Scientist: The target is a protein from Eubacteriales, annotated as an aldehyde dehydrogenase, though this may be just one domain. Its sequence is: MKKDLEQQIYFEDMEIGDKVVSVGRTITEADIVSFAGLTGDYNTLHTDAEFAKGSIAGQRLAHGMLPLTYSSGLFTRTSYNQAMMAQMAALTEINWKFKKPVLIGDTIHVEQEVIEKADPRPESDMGKVIFLRTIFNQRGEIVQQGEFKQLIRKYPK

The starting design is a 67-residue minibinder: GPSVEIVPLRPDKVKLIFRDMTLMEAELFAVAYVSGVSDMGNATLTLRFKEEDGKPVVYVKARKDPN

Computed backbone of the complex, before any changes:
Amino acid sequence: MKKDLEQQIYFEDMEIGDKVVSVGRTITEADIVSFAGLTGDYNTLHTDAEFAKGSIAGQRLAHGMLPLTYSSGLFTRTSYNQAMMAQMAALTEINWKFKKPVLIGDTIHVEQEVIEKADPRPESDMGKVIFLRTIFNQRGEIVQQGEFKQLIRKYPK
Amino acid sequence: GPSVEIVPLRPDKVKLIFRDMTLMEAELFAVAYVSGVSDMGNATLTLRFKEEDGKPVVYVKARKDPN
């Protein structure tokens, strides 16, 4: 379908229950080293392999913010984001829960679903969408999960 | 020049005010600021992104959930 490759969706096109699944991304030692450098968070749990042997994970673990941050990159690579991204006006709120650690060698992926759609200001050119974002590891376990609240543009008048 | 003002609001909530910084720079700082909370498990994080007086502002609420 020629036009499907350039299809854009607006607030009015989005429906509760819309769902997409990302490709996977394997978390490497290089990712953790780079994230520490980017953020300045050199906590020994992430950076000191000898110290981390005594931790609950028995090895270094990713910063909790690393999978959350990477999940946005995984979502941007989905067809859903490609269709909506020109209409994304603002990220207004993230509510996030950290459930399980992510370790070197884990492969994560994202499932994202529209769970709420609201139009509190009908005169506005934007509506509110709440996405449930879930990060799974390679064992099918939920490692992190939460809500992304965004403003999405409506059709031009 | 670039600066960040940290305004405590409650024991579990702060307001970050960014001067001479882009939204992207503010987001990175907010990530670094909260990065320690996620390592403890059973934690809840809320980030609210706003613009106030032409400046990026991020409200950060973080609490460790009871077992």

What does the site look like?

Colleague: The binder's third strand pairs with a target strand running from Thr92 to Phe98. Its first helix lies against the target's Thr39, Asp41, His46 and Met65. Structures and outcomes alike are computed, not measured, with each replacement's effect judged from a predicted interface.

Scientist: The binder's Ala32 rests against the target's Thr39, and its Leu45 against Met65 and Phe98. Does A32V+L45F bind more strongly than the starting design, our baseline?

Colleague: No, predicted binding weakens sharply, and the variant cannot be placed reliably. Both replacements add bulk, so crowding is plausible, but neither can be singled out.

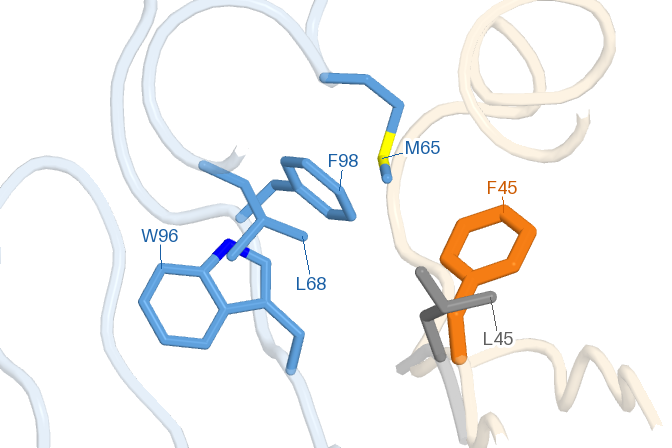
L45F is shown near the target's Met65, Leu68, Trp96 and Phe98, with the old side chain gray, the new one orange and target residues blue. The close-ups each come from a single predicted structure, whose polar contacts are dashed; the text follows the consensus of the predictions, so the two can differ.

Scientist: The binder's Val31 touches the target's Met65. How does V31T compare with the baseline in affinity?

Colleague: It is predicted to fall short, with no dependable binding position. Threonine has valine's shape but trades a methyl for a hydroxyl, which probably suits the greasy methionine less well.

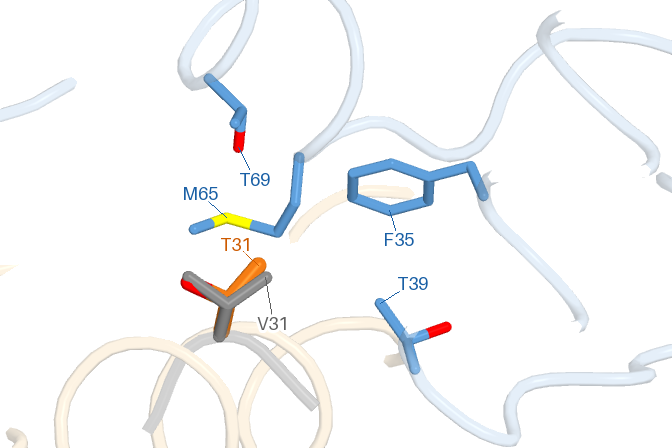
V31T is shown with the target's Phe35, Thr39, Met65 and Thr69.

Scientist: The binder's Leu47 contacts the target's Ile94 through its side chain and a backbone hydrogen bond. Would L47F be a step backward?

Colleague: Yes, modelled binding worsens, and the placement becomes uncertain. Phenylalanine is still hydrophobic, so its large, rigid ring may be the difficulty.

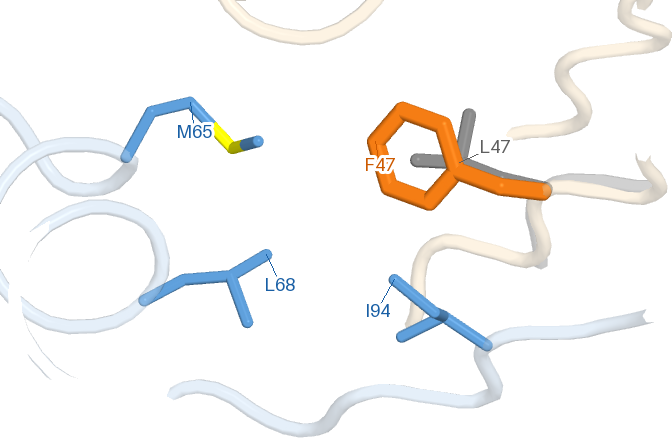
L47F is shown with the target's Met65, Leu68 and Ile94.

Scientist: The binder's Ala32 meets the target's Thr39, while its Phe49 covers Leu91, Thr92 and Ile94. After A32V+F49M, does binding go down?

Colleague: Yes, it is expected to drop, and no trustworthy complex emerges. Methionine may cover that patch less well than a ring, or valine may fit poorly at 32.

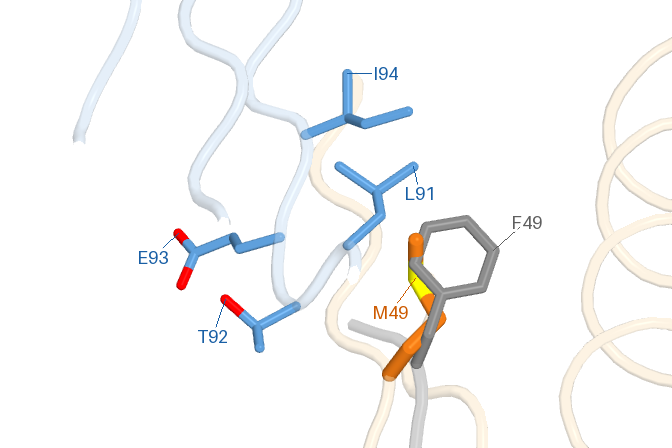
F49M is shown with the target's Leu91, Thr92, Glu93 and Ile94.

Scientist: The binder's Arg48 forms a salt bridge with the target's Glu93. Explain briefly how R48N changes binding.

Colleague: It erodes predicted binding and leaves the docking in doubt. Asparagine is short and neutral, so losing that charge pair is the likely cost.

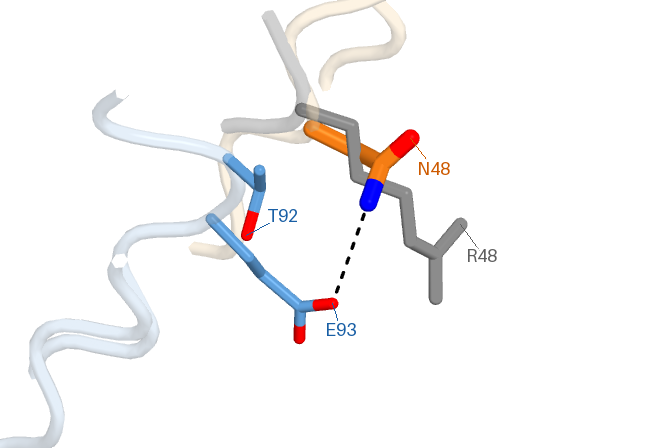
R48N is shown with the target's Thr92 and Glu93.

Scientist: The binder's Asp39 hydrogen-bonds to the target's His46, and its Arg48 pairs with Glu93. Does D39N+R48E improve or worsen binding?

Colleague: It worsens it in the prediction, which finds no convincing arrangement. Glutamate at 48 would face a like charge, and asparagine may partner the histidine less well. Either could contribute.

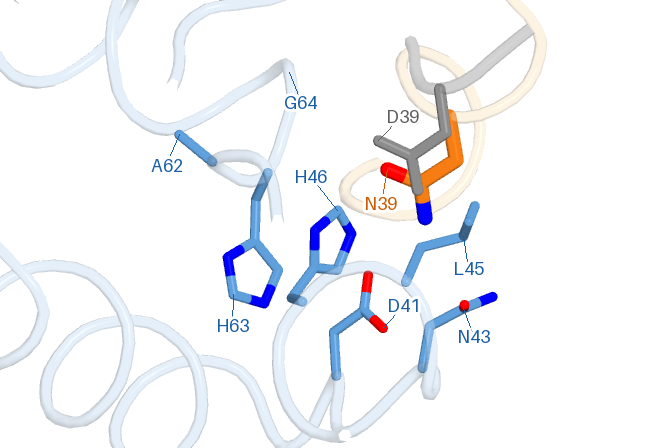
D39N is shown with target residues including Asp41, His46 and Gly64.

Scientist: Back to the binder's Val31, beside the target's Met65. Does V31R bind more strongly than the baseline?

Colleague: No, computed binding weakens, without a settled position on the target. Arginine is long and charged. Taken with threonine, it suggests a preference for a nonpolar side chain here.

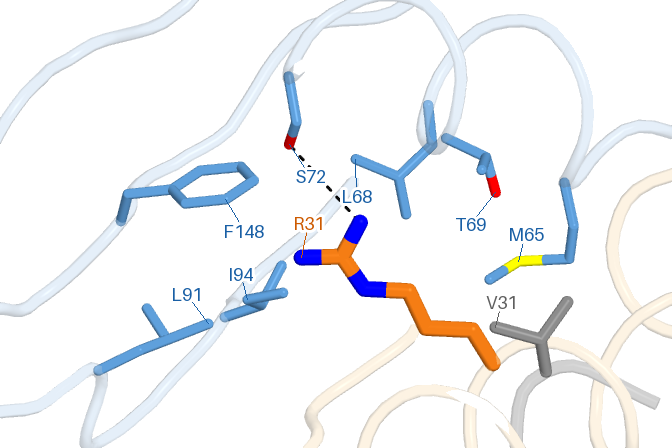
V31R is shown with target residues including Met65, Leu68, Thr69 and Ile94.

Scientist: The binder's Leu47 lies against the target's Ile94. How does L47Q compare in affinity?

Colleague: It is predicted to fall far short, and its placement is unreliable. Glutamine could keep the backbone bond, so the likelier problem is a polar amide on a hydrophobic surface.

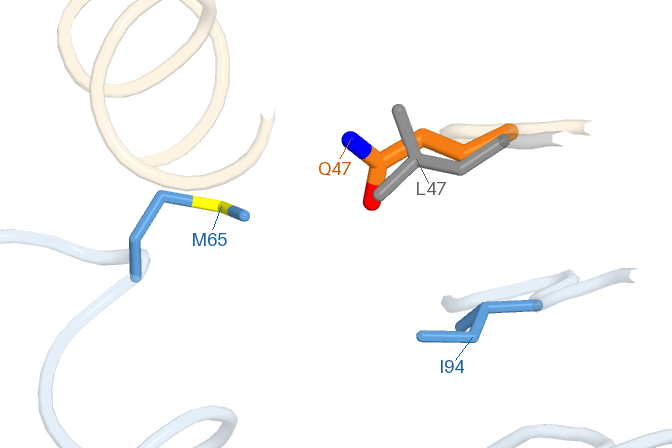
L47Q is shown with the target's Met65 and Ile94.

Scientist: The binder's Val34 and Ser35 both touch the target's Met65, and Ser35 hydrogen-bonds to Asp41. Would V34I+S35H be a step backward?

Colleague: Yes, expected binding worsens, with no clear bound structure. Two larger side chains may crowd the helix face, and the serine's hydroxyl is gone, but their effects cannot be separated.

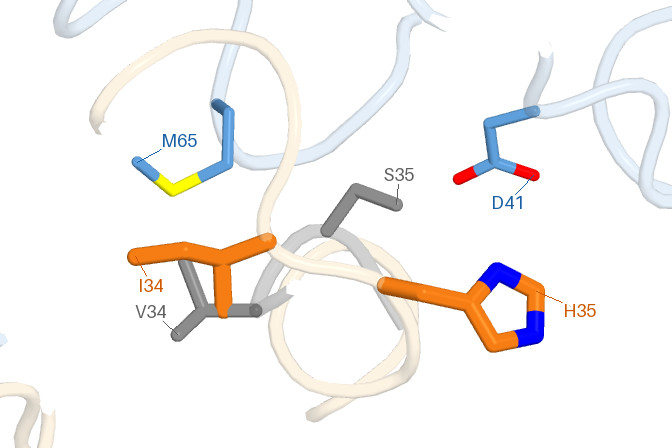
V34I and S35H are shown with the target's Asp41 and Met65.

Scientist: The binder's Glu27 makes no steady target contact. Its Ser38 hydrogen-bonds to the backbone of the target's Gly64 and touches Phe98. After E27F+S38V, does binding go down?

Colleague: No, predicted binding rises greatly, and this becomes the baseline. Phe27 reaches the target's Met65 and Thr69, while Val38 gives up the hydrogen bond but stays against Phe98. The binder's Val31 also gains contact with the target's Phe35 and Thr39. More buried hydrophobic surface probably explains the gain, though neither replacement can claim it alone.

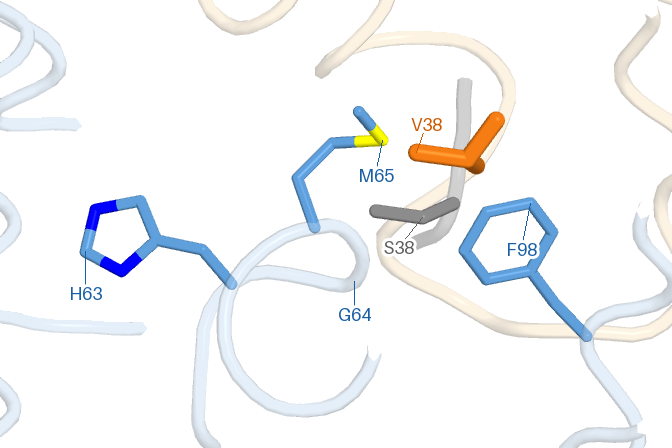
S38V is shown with the target's His63, Gly64, Met65 and Phe98.

Scientist: The binder's Ala32 now only grazes the target's Thr39. Explain briefly how A32P changes binding.

Colleague: It boosts modelled binding, so it joins the baseline. Pro32 sits against the target's Asp41. The binder's Leu23 gains contact with the target's Leu91, and Phe27 with Leu68, while Phe49 leaves Leu91 and Ile94. Proline usually disturbs helices, but here it may reseat this one favorably.

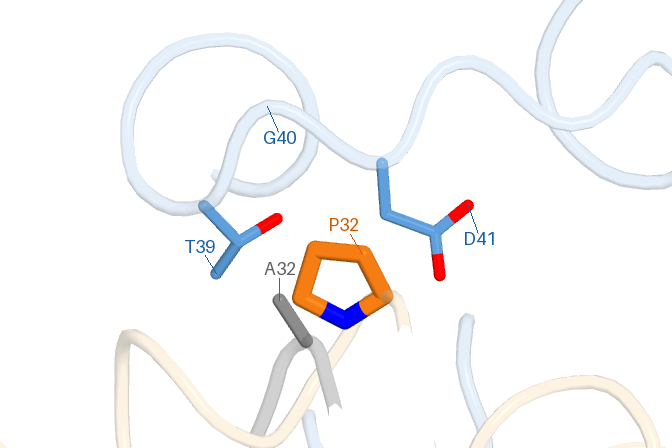
A32P is shown with the target's Thr39, Gly40 and Asp41.

Scientist: The binder's Leu45 touches the target's Met65 and Phe98, and its Asp65 now just brushes Lys97. Does L45F+D65E improve or worsen binding?

Colleague: It is predicted to worsen it greatly. Phe45 adds contacts with the target's Leu68 and Trp96, and Glu65 finds no steady partner. Meanwhile the binder's Thr44 loses its hydrogen bond to Lys97, and its Leu47 stops nestling against Ile94. The ring may disturb the neighboring strand contacts, although D65E could share the blame.

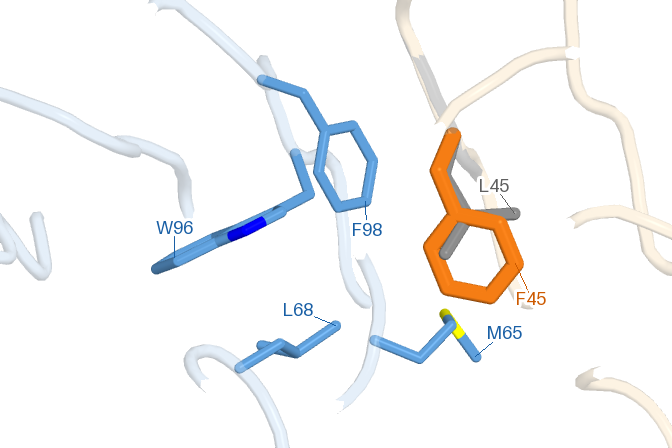
L45F is shown with the target's Met65, Leu68, Trp96 and Phe98.

Scientist: The binder's Asp39 hydrogen-bonds to the target's His46 and Gly64 backbone, close to the like-charged Asp41. Does D39S bind more strongly than the baseline?

Colleague: No, computed binding weakens. Ser39 keeps the Gly64 bond and touches His63, but lets go of His46, which bonds to the binder's Ser35 instead. Aspartate's hold on that histidine seems to outweigh any repulsion from Asp41.

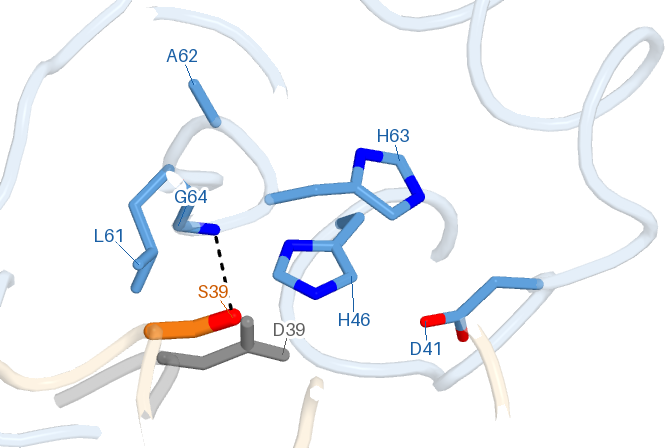
D39S is shown with target residues including Asp41, His46, His63 and Gly64.

Scientist: The binder's Phe27 covers the target's Met65, Leu68 and Thr69, and its Val38 meets Phe98. How does F27K+V38S compare in affinity?

Colleague: It falls far below the baseline in the prediction. Lys27 merely skims the target's Leu91, while Ser38 touches Gly64, Met65 and Phe98. The binder's Val31 and Pro32 also leave the target's Asp41. Hydrophobic coverage again appears to matter, but these two positions have once more changed together.

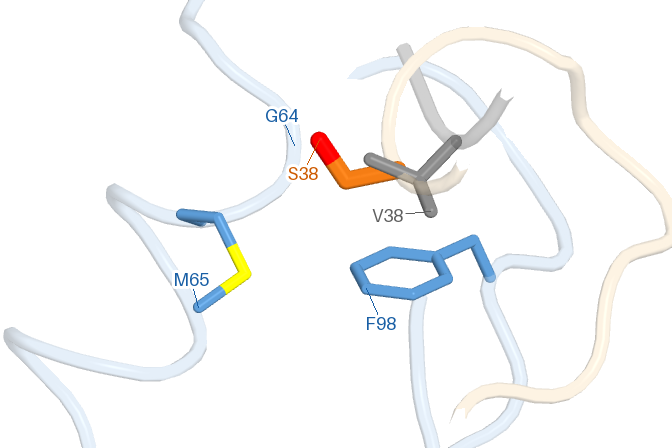
V38S is shown with the target's Gly64, Met65 and Phe98.

Scientist: The binder's Pro32 touches the target's Asp41. Its Leu45 lies against Met65 and Phe98, with a backbone bond to Trp96. Would P32I+L45N be a step backward?

Colleague: Yes, a large one in predicted binding, and the binder shifts. Ile32 still touches Asp41, but Asn45 loses the hydrophobic contacts and bonds to the backbone of Phe98 instead. The binder's Phe27 also leaves Leu68 and Thr69. A polar residue at 45 may let the strand slip, though removing proline could matter too.

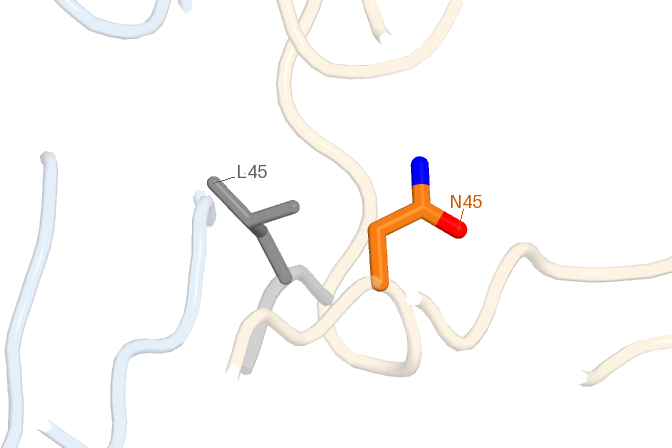
L45N is shown with the earlier binder overlaid on the variant's pose and no target residues drawn.

Scientist: The binder's Asp39 bonds to the target's His46 and Gly64, and its Leu47 adjoins Ile94. After D39L+L47R, does binding go down?

Colleague: Yes, it is expected to fall steeply, and no credible complex forms. The pair puts a greasy side chain among polar partners and a charge on a greasy patch. Either mismatch might suffice.

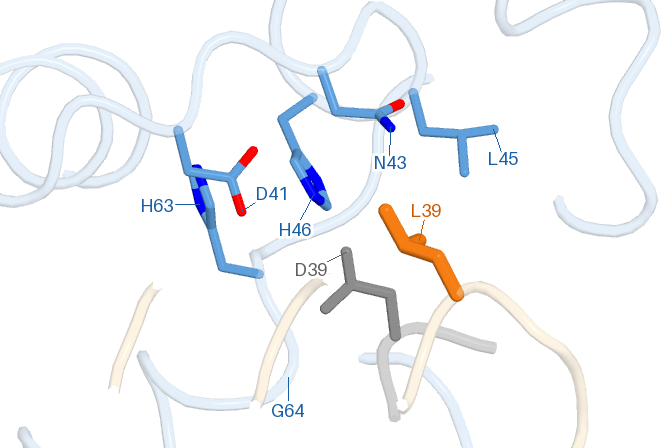
D39L is shown overlaid on the earlier design's pose, near target residues including Asp41, His46 and Gly64.

Scientist: Staying with the binder's Leu47 against the target's Ile94, explain briefly how L47I changes binding.

Colleague: It leaves predicted binding about as is, so the baseline keeps leucine. Ile47 retains both the backbone bond and the side-chain contact with Ile94. Similar size and hydrophobicity probably account for that.

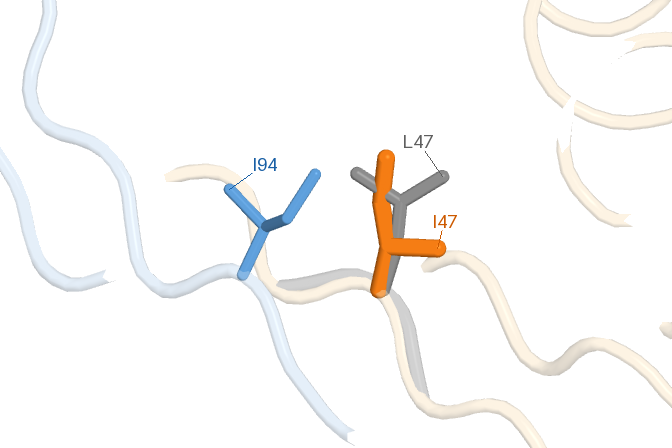
L47I is shown with the target's Ile94.

Scientist: The binder's Asp39 links to the target's His46 and Gly64. Does D39G improve or worsen binding?

Colleague: It worsens modelled binding greatly. Gly39 makes neither hydrogen bond and has only a faint contact with the target's Leu61, while the binder's Pro32 leaves Asp41. Serine kept one bond and suffered less, which suggests both count. Glycine may also loosen the helix end.

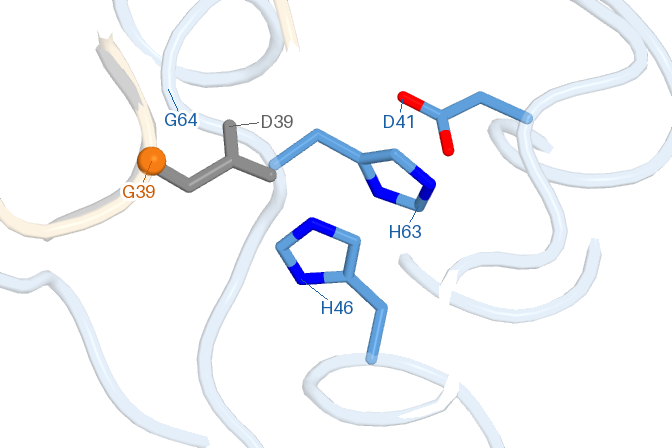
D39G is shown with the target's Asp41, His46, His63 and Gly64.

Scientist: Which design comes out best overall?

Colleague: The one carrying E27F+A32P+S38V. It is predicted to bind far better than the start, with a confidently modelled interface. Its sequence is: GPSVEIVPLRPDKVKLIFRDMTLMEAFLFAVPYVSGVVDMGNATLTLRFKEEDGKPVVYVKARKDPN

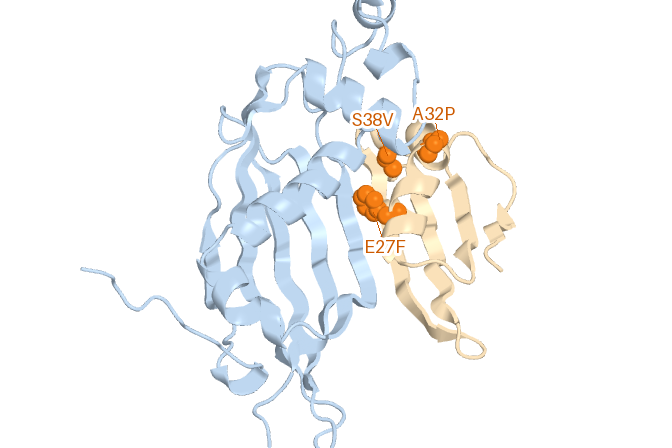
The whole final complex is shown with the target pale blue, the binder pale orange and the side chains that differ from the start as orange spheres.

Scientist: So what does this target want from a binder?

Colleague: The predictions favor a paired strand beside a largely hydrophobic helix face. On the binder's strand, that means leucine at 45 against the target's Met65 and Phe98, leucine or isoleucine at 47 against Ile94, and arginine at 48 facing Glu93.

On the binder's helix, they favor valine at 31 against the target's Met65, proline at 32 beside Asp41, and aspartate at 39 bonding to His46 and Gly64. Phenylalanine at 27 and valine at 38 are favored as a pair, covering Met65, Leu68, Thr69 and Phe98.

They argue against polar or charged residues at 31, a ring or a polar group at 47, and removing the charge at 39 or 48. Aromatic or polar replacements at 45 also look unpromising, although those only appear alongside other changes.